The target is small ribosomal subunit protein uS11 from Rhodopirellula baltica.

Target sequence: MAKTNKKKRIRRNVSNGVAHVHATFNNTTVTITDAKGDTLCWASAGTSGFKGSRKSTPFAGQCAAQQAAEKATKFGMRDVEVRVKGPGSGRESAITALQAAGLNVKLIEEVTPIPHNGCRPRKKRRV

Starting binder: SESDERKEVLKEAVEEMVDALKELYRKLKEAEGDKEKRKILIEIMEDVITVMIKVIRDYIKNNQ

Co-folded model of the target and the binder:
Amino acid sequence: MAKTNKKKRIRRNVSNGVAHVHATFNNTTVTITDAKGDTLCWASAGTSGFKGSRKSTPFAGQCAAQQAAEKATKFGMRDVEVRVKGPGSGRESAITALQAAGLNVKLIEEVTPIPHNGCRPRKKRRV
Amino acid sequence: SESDERKEVLKEAVEEMVDALKELYRKLKEAEGDKEKRKILIEIMEDVITVMIKVIRDYIKNNQ
């Protein structure tokens, strides 16, 4: 039977991977790797806002995650663990967008680097 | 081969990051005189560079 509707797939099939979300105050990056840690694709909110005539959008983390997820599904990605780091407000939006793009989020893990000198003075609140 | 495929996937991802950095640099030049916008652009460029370094480092570690 002749091929009539086969999508061109130039990459191996990777059904399980890791989505690394780094949410800063000004940018969100989403990098999707296989289980071994090799990067398959990536997207960034800041770079998305500079293509074409559109300026930055209010849901930048969602845009980055959606773009990364769309690329990942071309590798056959179905299941991801999400590793999130950084304080930015786009982290929840990024996770939601990964799910909306069809990825099954199996686990969410926050990966916060330990501060260099480990200083943890608490700001006191007396109300 | 699978090894060649992994290298080609890495190359494509890095090329996209380089293209993004070129576009960011152009925007940085266009933002002359806008100190706050330039600061934001530089932060985004730093993020992309950090991702690129990690991507390359992880590849080398996994494929030695």

All structures and binding effects described here are model predictions, and experiments might show something different.

## Round 1: positions 20 and 43

The starting binder receives Ala20Gln and Glu43Ser, a pair predicted to be deleterious. Originally, Ala20 in its first helix rests against target Trp42 and Thr47, while Glu43 in its second helix hydrogen-bonds to target Asn26. The mutant cannot be placed reliably on the target, so there are no new contacts to explain the loss. The starting binder remains the current lead.

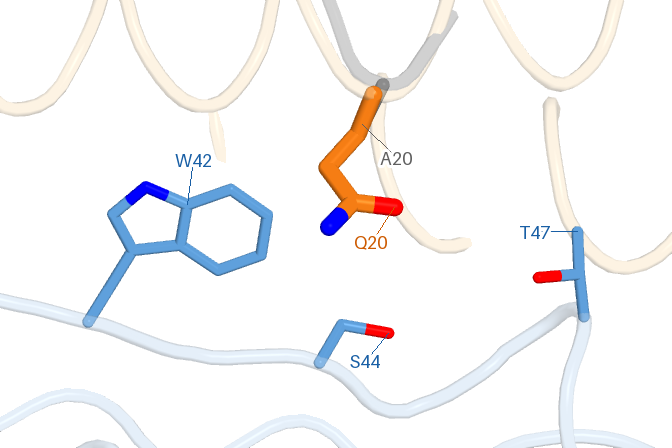
Ala20Gln with target Trp42, Ser44 and Thr47, showing the old side chain in gray, the new one in orange and target residues in blue. In every panel, a dashed line is a polar contact in that particular model; the discussion ignores those that don't recur across predictions.

## Round 2: positions 9, 40 and 48

Together, Val9Ile, Ile40Gln and Val48Leu are predicted to be strongly beneficial. Ile9 keeps valine's contacts with target Leu40 and Phe75 and also reaches target Arg12. Leu48 lies against target Trp42, as valine did, while Gln40 gives up the contact with target Asn26.

Slightly larger hydrophobic side chains may fill the space against these nonpolar residues better, although no single mutation can take the credit. All three enter the current lead.

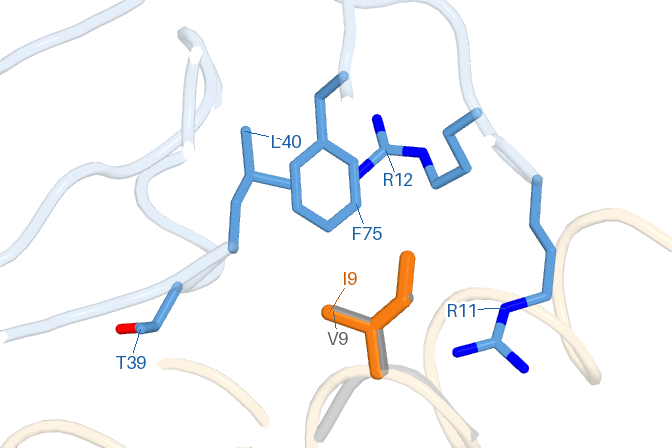
Val9Ile with target Arg11, Arg12, Thr39, Leu40 and Phe75.

## Round 3: positions 9, 20 and 47

The combination of Ile9Val, Ala20Gln and Asp47Gln is predicted to be neutral. Val9 loses target Arg12, and Gln20 exchanges contact with target Thr47 for contact with target Gly46 and a hydrogen bond to target Ser44. Where Asp47 only grazed the surface, the longer Gln47 hydrogen-bonds to the target's Thr24, Thr29 and His22 backbone. Gains and losses may cancel, and the current lead is unchanged.

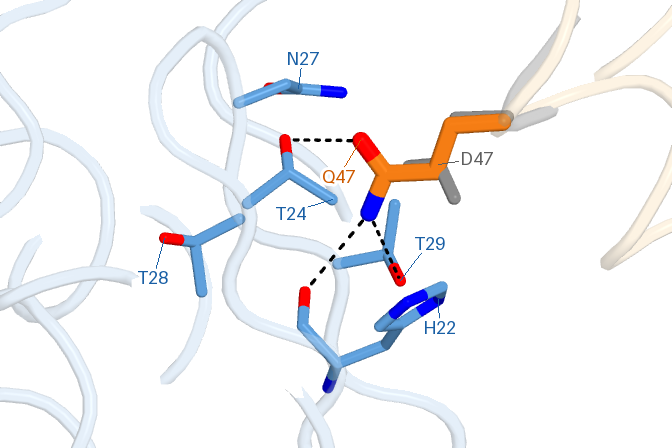
Asp47Gln with target His22, Thr24, Asn27, Thr28 and Thr29.

## Round 4: positions 6 and 52

Arg6Lys with Met52Leu is also predicted to be neutral. The binder's Arg6 forms salt bridges with target Asp34 and Asp38, close to the target's positively charged Arg12 and Lys36. Lysine keeps the charge and the Asp38 bridge, which may be enough. Position 52 makes no consistent contact with either side chain, and neither mutation is kept.

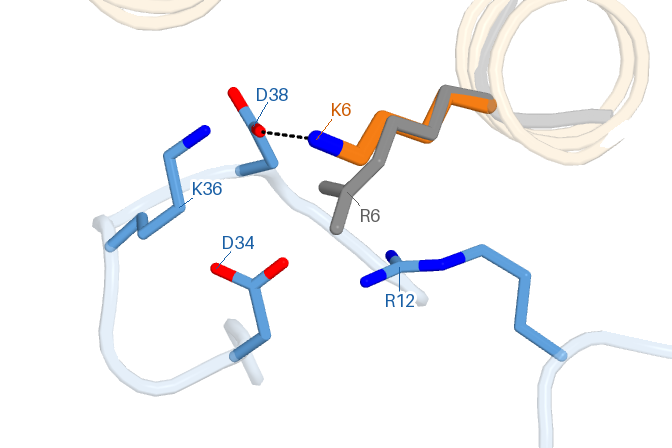
Arg6Lys with target Arg12, Asp34, Lys36 and Asp38.

## Round 5: positions 13, 16, 17 and 47

Introducing Ala13Met, Glu16Tyr, Met17Leu and Asp47Ser is predicted to be strongly deleterious. In the current lead, Ala13, Glu16 and Met17 all meet target Trp42, and Glu16 also pairs with target Lys71, whereas Asp47 makes only slight contact. No dependable complex emerges for the mutant. Crowding around the tryptophan and removal of the salt bridge are plausible causes, and the set is discarded.

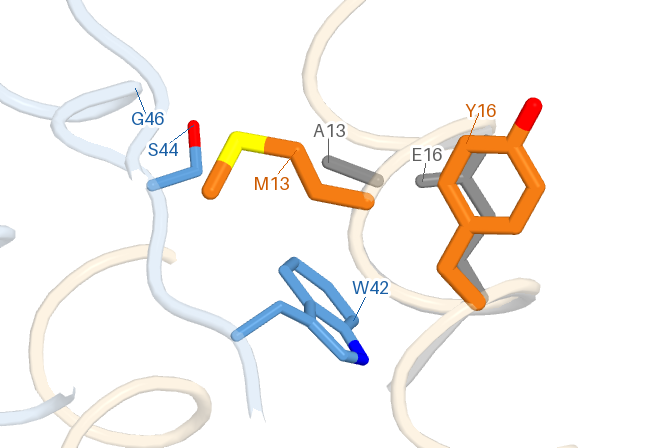
Ala13Met and Glu16Tyr with target Trp42, Ser44 and Gly46, the old binder overlaid on the new pose.

## Round 6: positions 20, 40, 43 and 47

Ala20Gln, Gln40Lys, Glu43Ser and Asp47Gln are jointly predicted to be slightly beneficial. Gln20 adds target Trp42 to alanine's contact with target Thr47. Lys40 reaches target Asn26, and Ser43 preserves the hydrogen bond to that residue. Gln47 lies against target Thr29 and hydrogen-bonds to the target's Thr24, Asn27 and His22 backbone. Its amide can both donate and accept hydrogen bonds, which probably suits this polar patch.

All four join the current lead. They include the pair from round 1, showing how much an outcome can depend on the surrounding sequence.

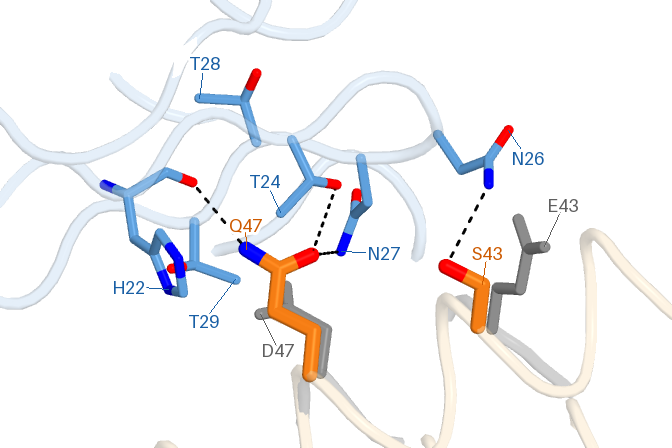
Asp47Gln and Glu43Ser with target His22, Thr24, Asn26, Asn27, Thr28 and Thr29.

## Round 7: positions 40 and 63

For Lys40Gln plus Asn63His, the predicted effect is neutral. Gln40 retains target Asn26 and adds target Phe50 and Gly52. Near the binder's C-terminus, His63 keeps a hydrogen bond to target Asp38 but loses the one to target Lys36. The exchange appears roughly even, and the current lead stands.

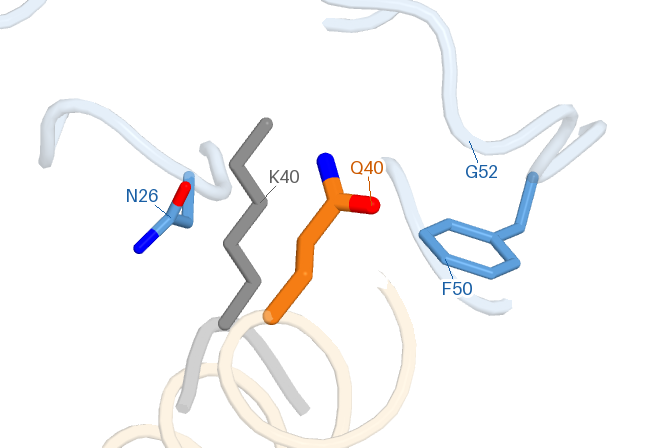
Lys40Gln with target Asn26, Phe50 and Gly52.

## Round 8: positions 8, 9 and 43

Next come Glu8Gln, Ile9Phe and Ser43Leu, which are predicted to be strongly deleterious. In the current lead, Glu8 has no regular partner, Ile9 sits against target Leu40 and Phe75, and Ser43 hydrogen-bonds to target Asn26. The mutant's placement is uncertain, so any explanation is tentative: phenylalanine may be too bulky, and leucine's side chain cannot replace the hydrogen bond. None is retained.

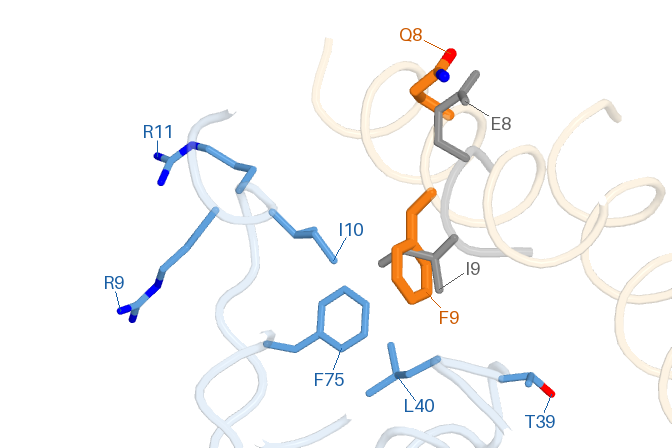
Ile9Phe and Glu8Gln with target Arg9, Ile10, Arg11, Thr39, Leu40 and Phe75.

## Round 9: positions 8, 12, 43 and 47

Combining Glu8His, Glu12Gln, Ser43Leu and Gln47Leu is predicted to be strongly deleterious as well. The binder loses the charge that paired Glu12 with target Arg11, along with the polar groups at 43 and 47 that bonded to the target's His22, Thr24, Asn26 and Asn27. Leucines may leave those partners unsatisfied, though there is no trustworthy bound structure to confirm it. The current lead stays.

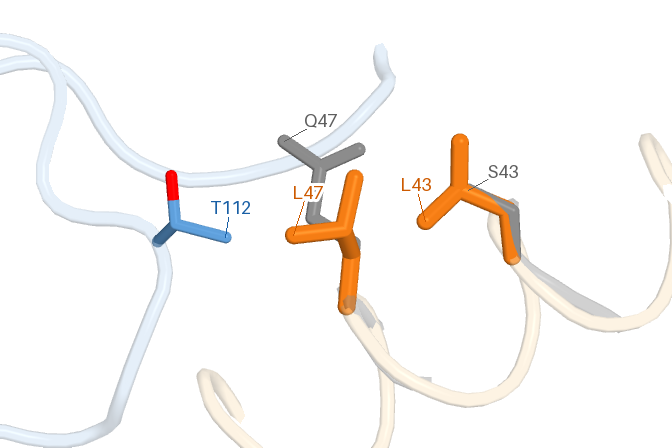
Gln47Leu and Ser43Leu with target Thr112, the old binder overlaid on the new pose.

## Round 10: positions 6, 13, 47 and 51

Arg6Lys, Ala13Val, Gln47Asn and Val51Thr are predicted to be neutral overall. Lys6 again keeps the bridge to target Asp38. Val13 touches target Thr39 in place of alanine's backbone hydrogen bond to target Trp42, and Thr51, like valine, only brushes target Thr29 and Thr31. Asn47 hydrogen-bonds to target His22, Asn27 and Thr29, suggesting that a shorter amide can also serve here. The mutations are not carried forward.

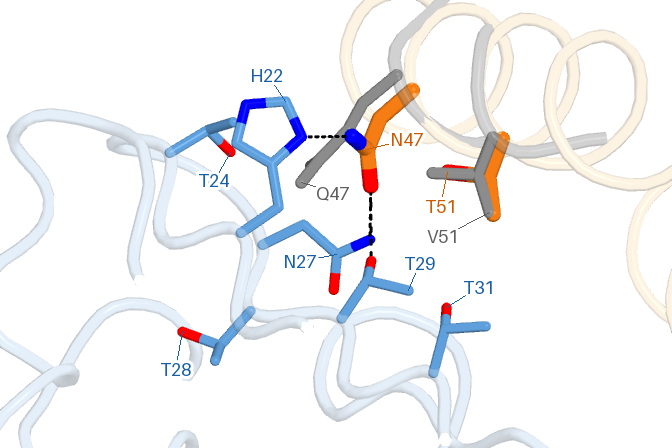
Gln47Asn and Val51Thr with target His22, Thr24, Asn27, Thr28, Thr29 and Thr31.

## Round 11: positions 2, 5, 9 and 55

With Glu2Lys, Glu5Tyr, Ile9Gln and Val55Lys, the predicted effect is strongly deleterious. The binder's Glu5 normally lies against target Arg11 and Arg12, with Glu2 nearby. Ile9 covers target Leu40 and Phe75, and Val55 meets target Thr39. The mutant has no well-defined position on the target, perhaps because it removes negative charge near arginines while making two hydrophobic contact residues polar. It is set aside.

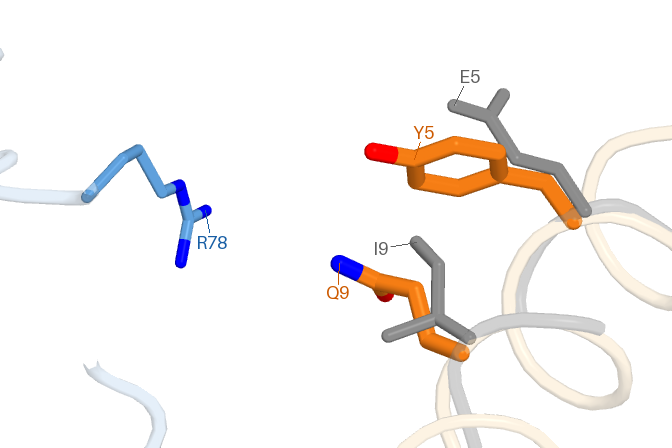
Ile9Gln and Glu5Tyr with target Arg78, the old binder overlaid on the new pose.

## Round 12: positions 13 and 62

Pairing Ala13Ile with Asn62Tyr is predicted to be strongly deleterious. Ile13 presses against target Thr39 and Leu40 and lacks alanine's backbone hydrogen bond to target Trp42. Tyr62 still bonds to target Asp38 but loses asparagine's hydrogen bonds with target Lys36. The binder shifts, and its Glu5 lets go of target Arg12. The larger side chains may not fit the original arrangement, and neither is adopted.

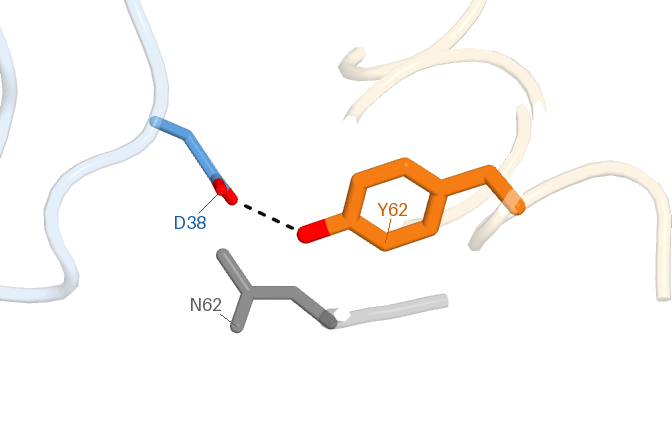
Asn62Tyr with target Asp38, the old binder overlaid on the new pose.

## Round 13: positions 6 and 40

Arg6Lys and Lys40Gln, now tried together, are predicted to be neutral. Lys6 still touches target Arg12 but forms neither of arginine's salt bridges. Gln40 only skims the target's Asn26, which lysine rested on, and its Gly49 to Gly52 stretch. These particular contacts seem dispensable, and the current lead is retained.

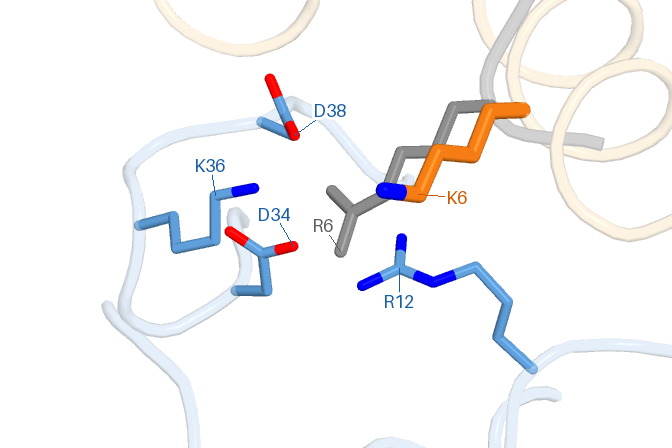
Arg6Lys beside target Arg12, Asp34, Lys36 and Asp38.

## Round 14: positions 6, 47 and 59

The set Arg6Glu, Gln47Arg and Tyr59Asn is predicted to be strongly deleterious. Glu6 puts a negative charge where arginine paired with target Asp34 and Asp38, and Arg47 may be too long for glutamine's hydrogen-bonding site. Tyr59 had only marginal contact with target Asp38. Without a reliable model of the mutant complex, repulsion and poor fit remain inferences. All three are dropped.

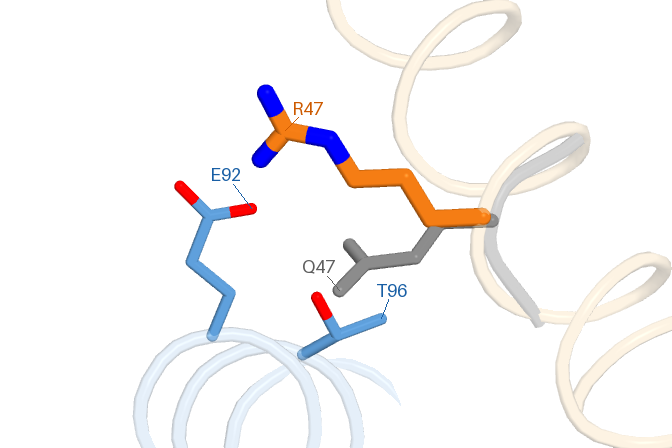
Gln47Arg with target Glu92 and Thr96, the old binder overlaid on the new pose.

## Round 15: positions 6, 20 and 58

Applied together, Arg6Lys, Gln20Glu and Asp58Asn are predicted to be neutral. Lys6 bridges to target Asp38 alone, and Glu20 touches target Gly46 instead of target Trp42 and Thr47. Position 58 stays at the fringe, near target Gly37 and Asp38. These sites appear to tolerate side chains of similar shape, and the current lead does not change.

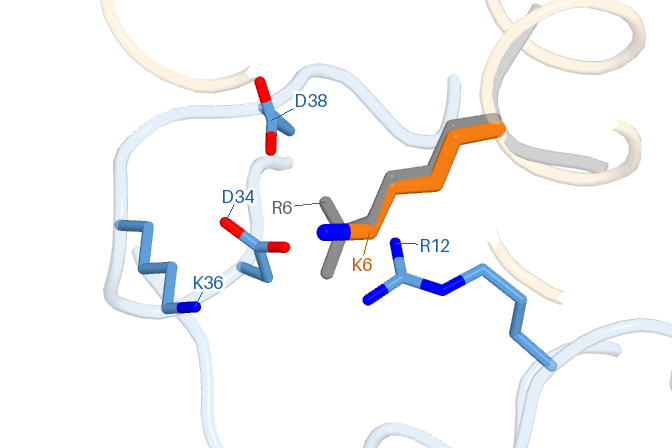
Arg6Lys among target Arg12, Asp34, Lys36 and Asp38.

## Round 16: positions 12 and 63

Glu12Asn with Asn63His is predicted to be slightly beneficial. Asn12 gives up the salt bridge to target Arg11. His63 loses the hydrogen bond to target Lys36 but now rests against target Asp38 as well as bonding to it. Elsewhere, binder Ile9 gains contact with target Ile10 and binder Ile44 with target Gly46, while binder Gln47 loses its hydrogen bond to target Thr24. These mixed changes do not clearly explain the gain. Both mutations enter the current lead.

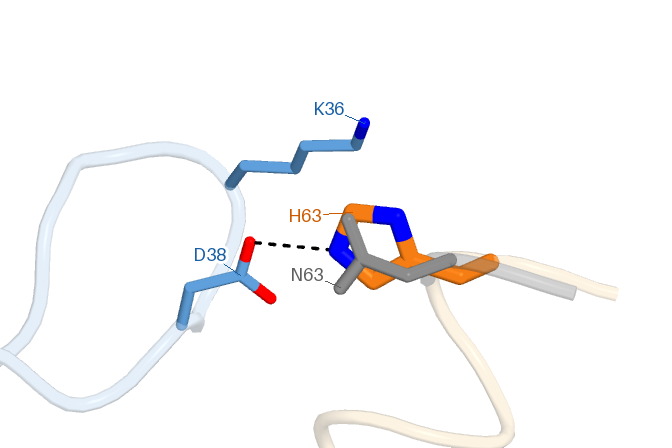
Asn63His with target Lys36 and Asp38.

## The resulting binder and what the target favors

The best design overall carries Val9Ile, Glu12Asn, Ala20Gln, Ile40Lys, Glu43Ser, Asp47Gln, Val48Leu and Asn63His. Relative to the starting binder, this set is predicted to be strongly beneficial.

Final binder: SESDERKEILKNAVEEMVDQLKELYRKLKEAEGDKEKRKKLISIMEQLITVMIKVIRDYIKNHQ

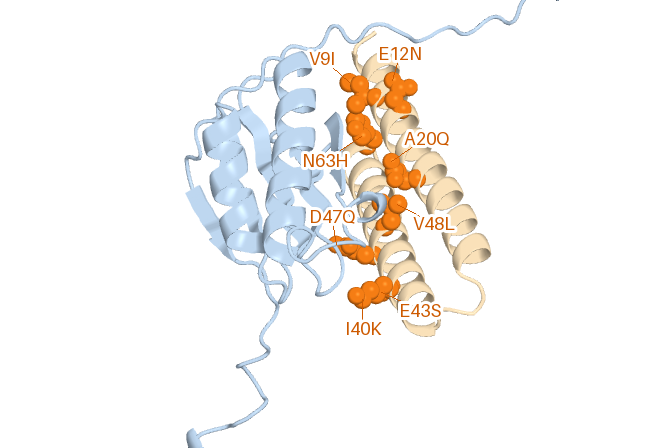
The whole final complex, with the target in pale blue, the binder in pale orange and side chains that differ from the start as orange spheres.

The predictions favor medium-sized hydrophobic side chains on the target's nonpolar patches. Binder Ile9 meets target Leu40 and Phe75, binder Met17 and Leu48 meet target Trp42, binder Leu41 and Ile44 meet target Phe50, and binder Val55 meets target Thr39. Beside target Trp42, they favor keeping binder position 13 small, as alanine or valine, and retaining binder Glu16, which pairs with target Lys71.

Around these patches, polar side chains are preferred. The binder does best with a hydrogen-bonding residue at 43 for target Asn26, an amide at 47 for the target's His22 to Thr29 region, and Asn62 for target Lys36 and Asp38. Binder Glu5 suits the target's Arg11 and Arg12, and arginine or lysine at binder position 6 suits the nearby target aspartates. Binder positions 20, 40 and 63 allow more variety, depending on context.

The predictions argue against bulky residues at binder positions 13 and 62, an aromatic or polar residue at 9, leucine at 43, serine, leucine or arginine at 47, and a negative charge at 6. Each of these appears only alongside other mutations, so its individual cost is uncertain.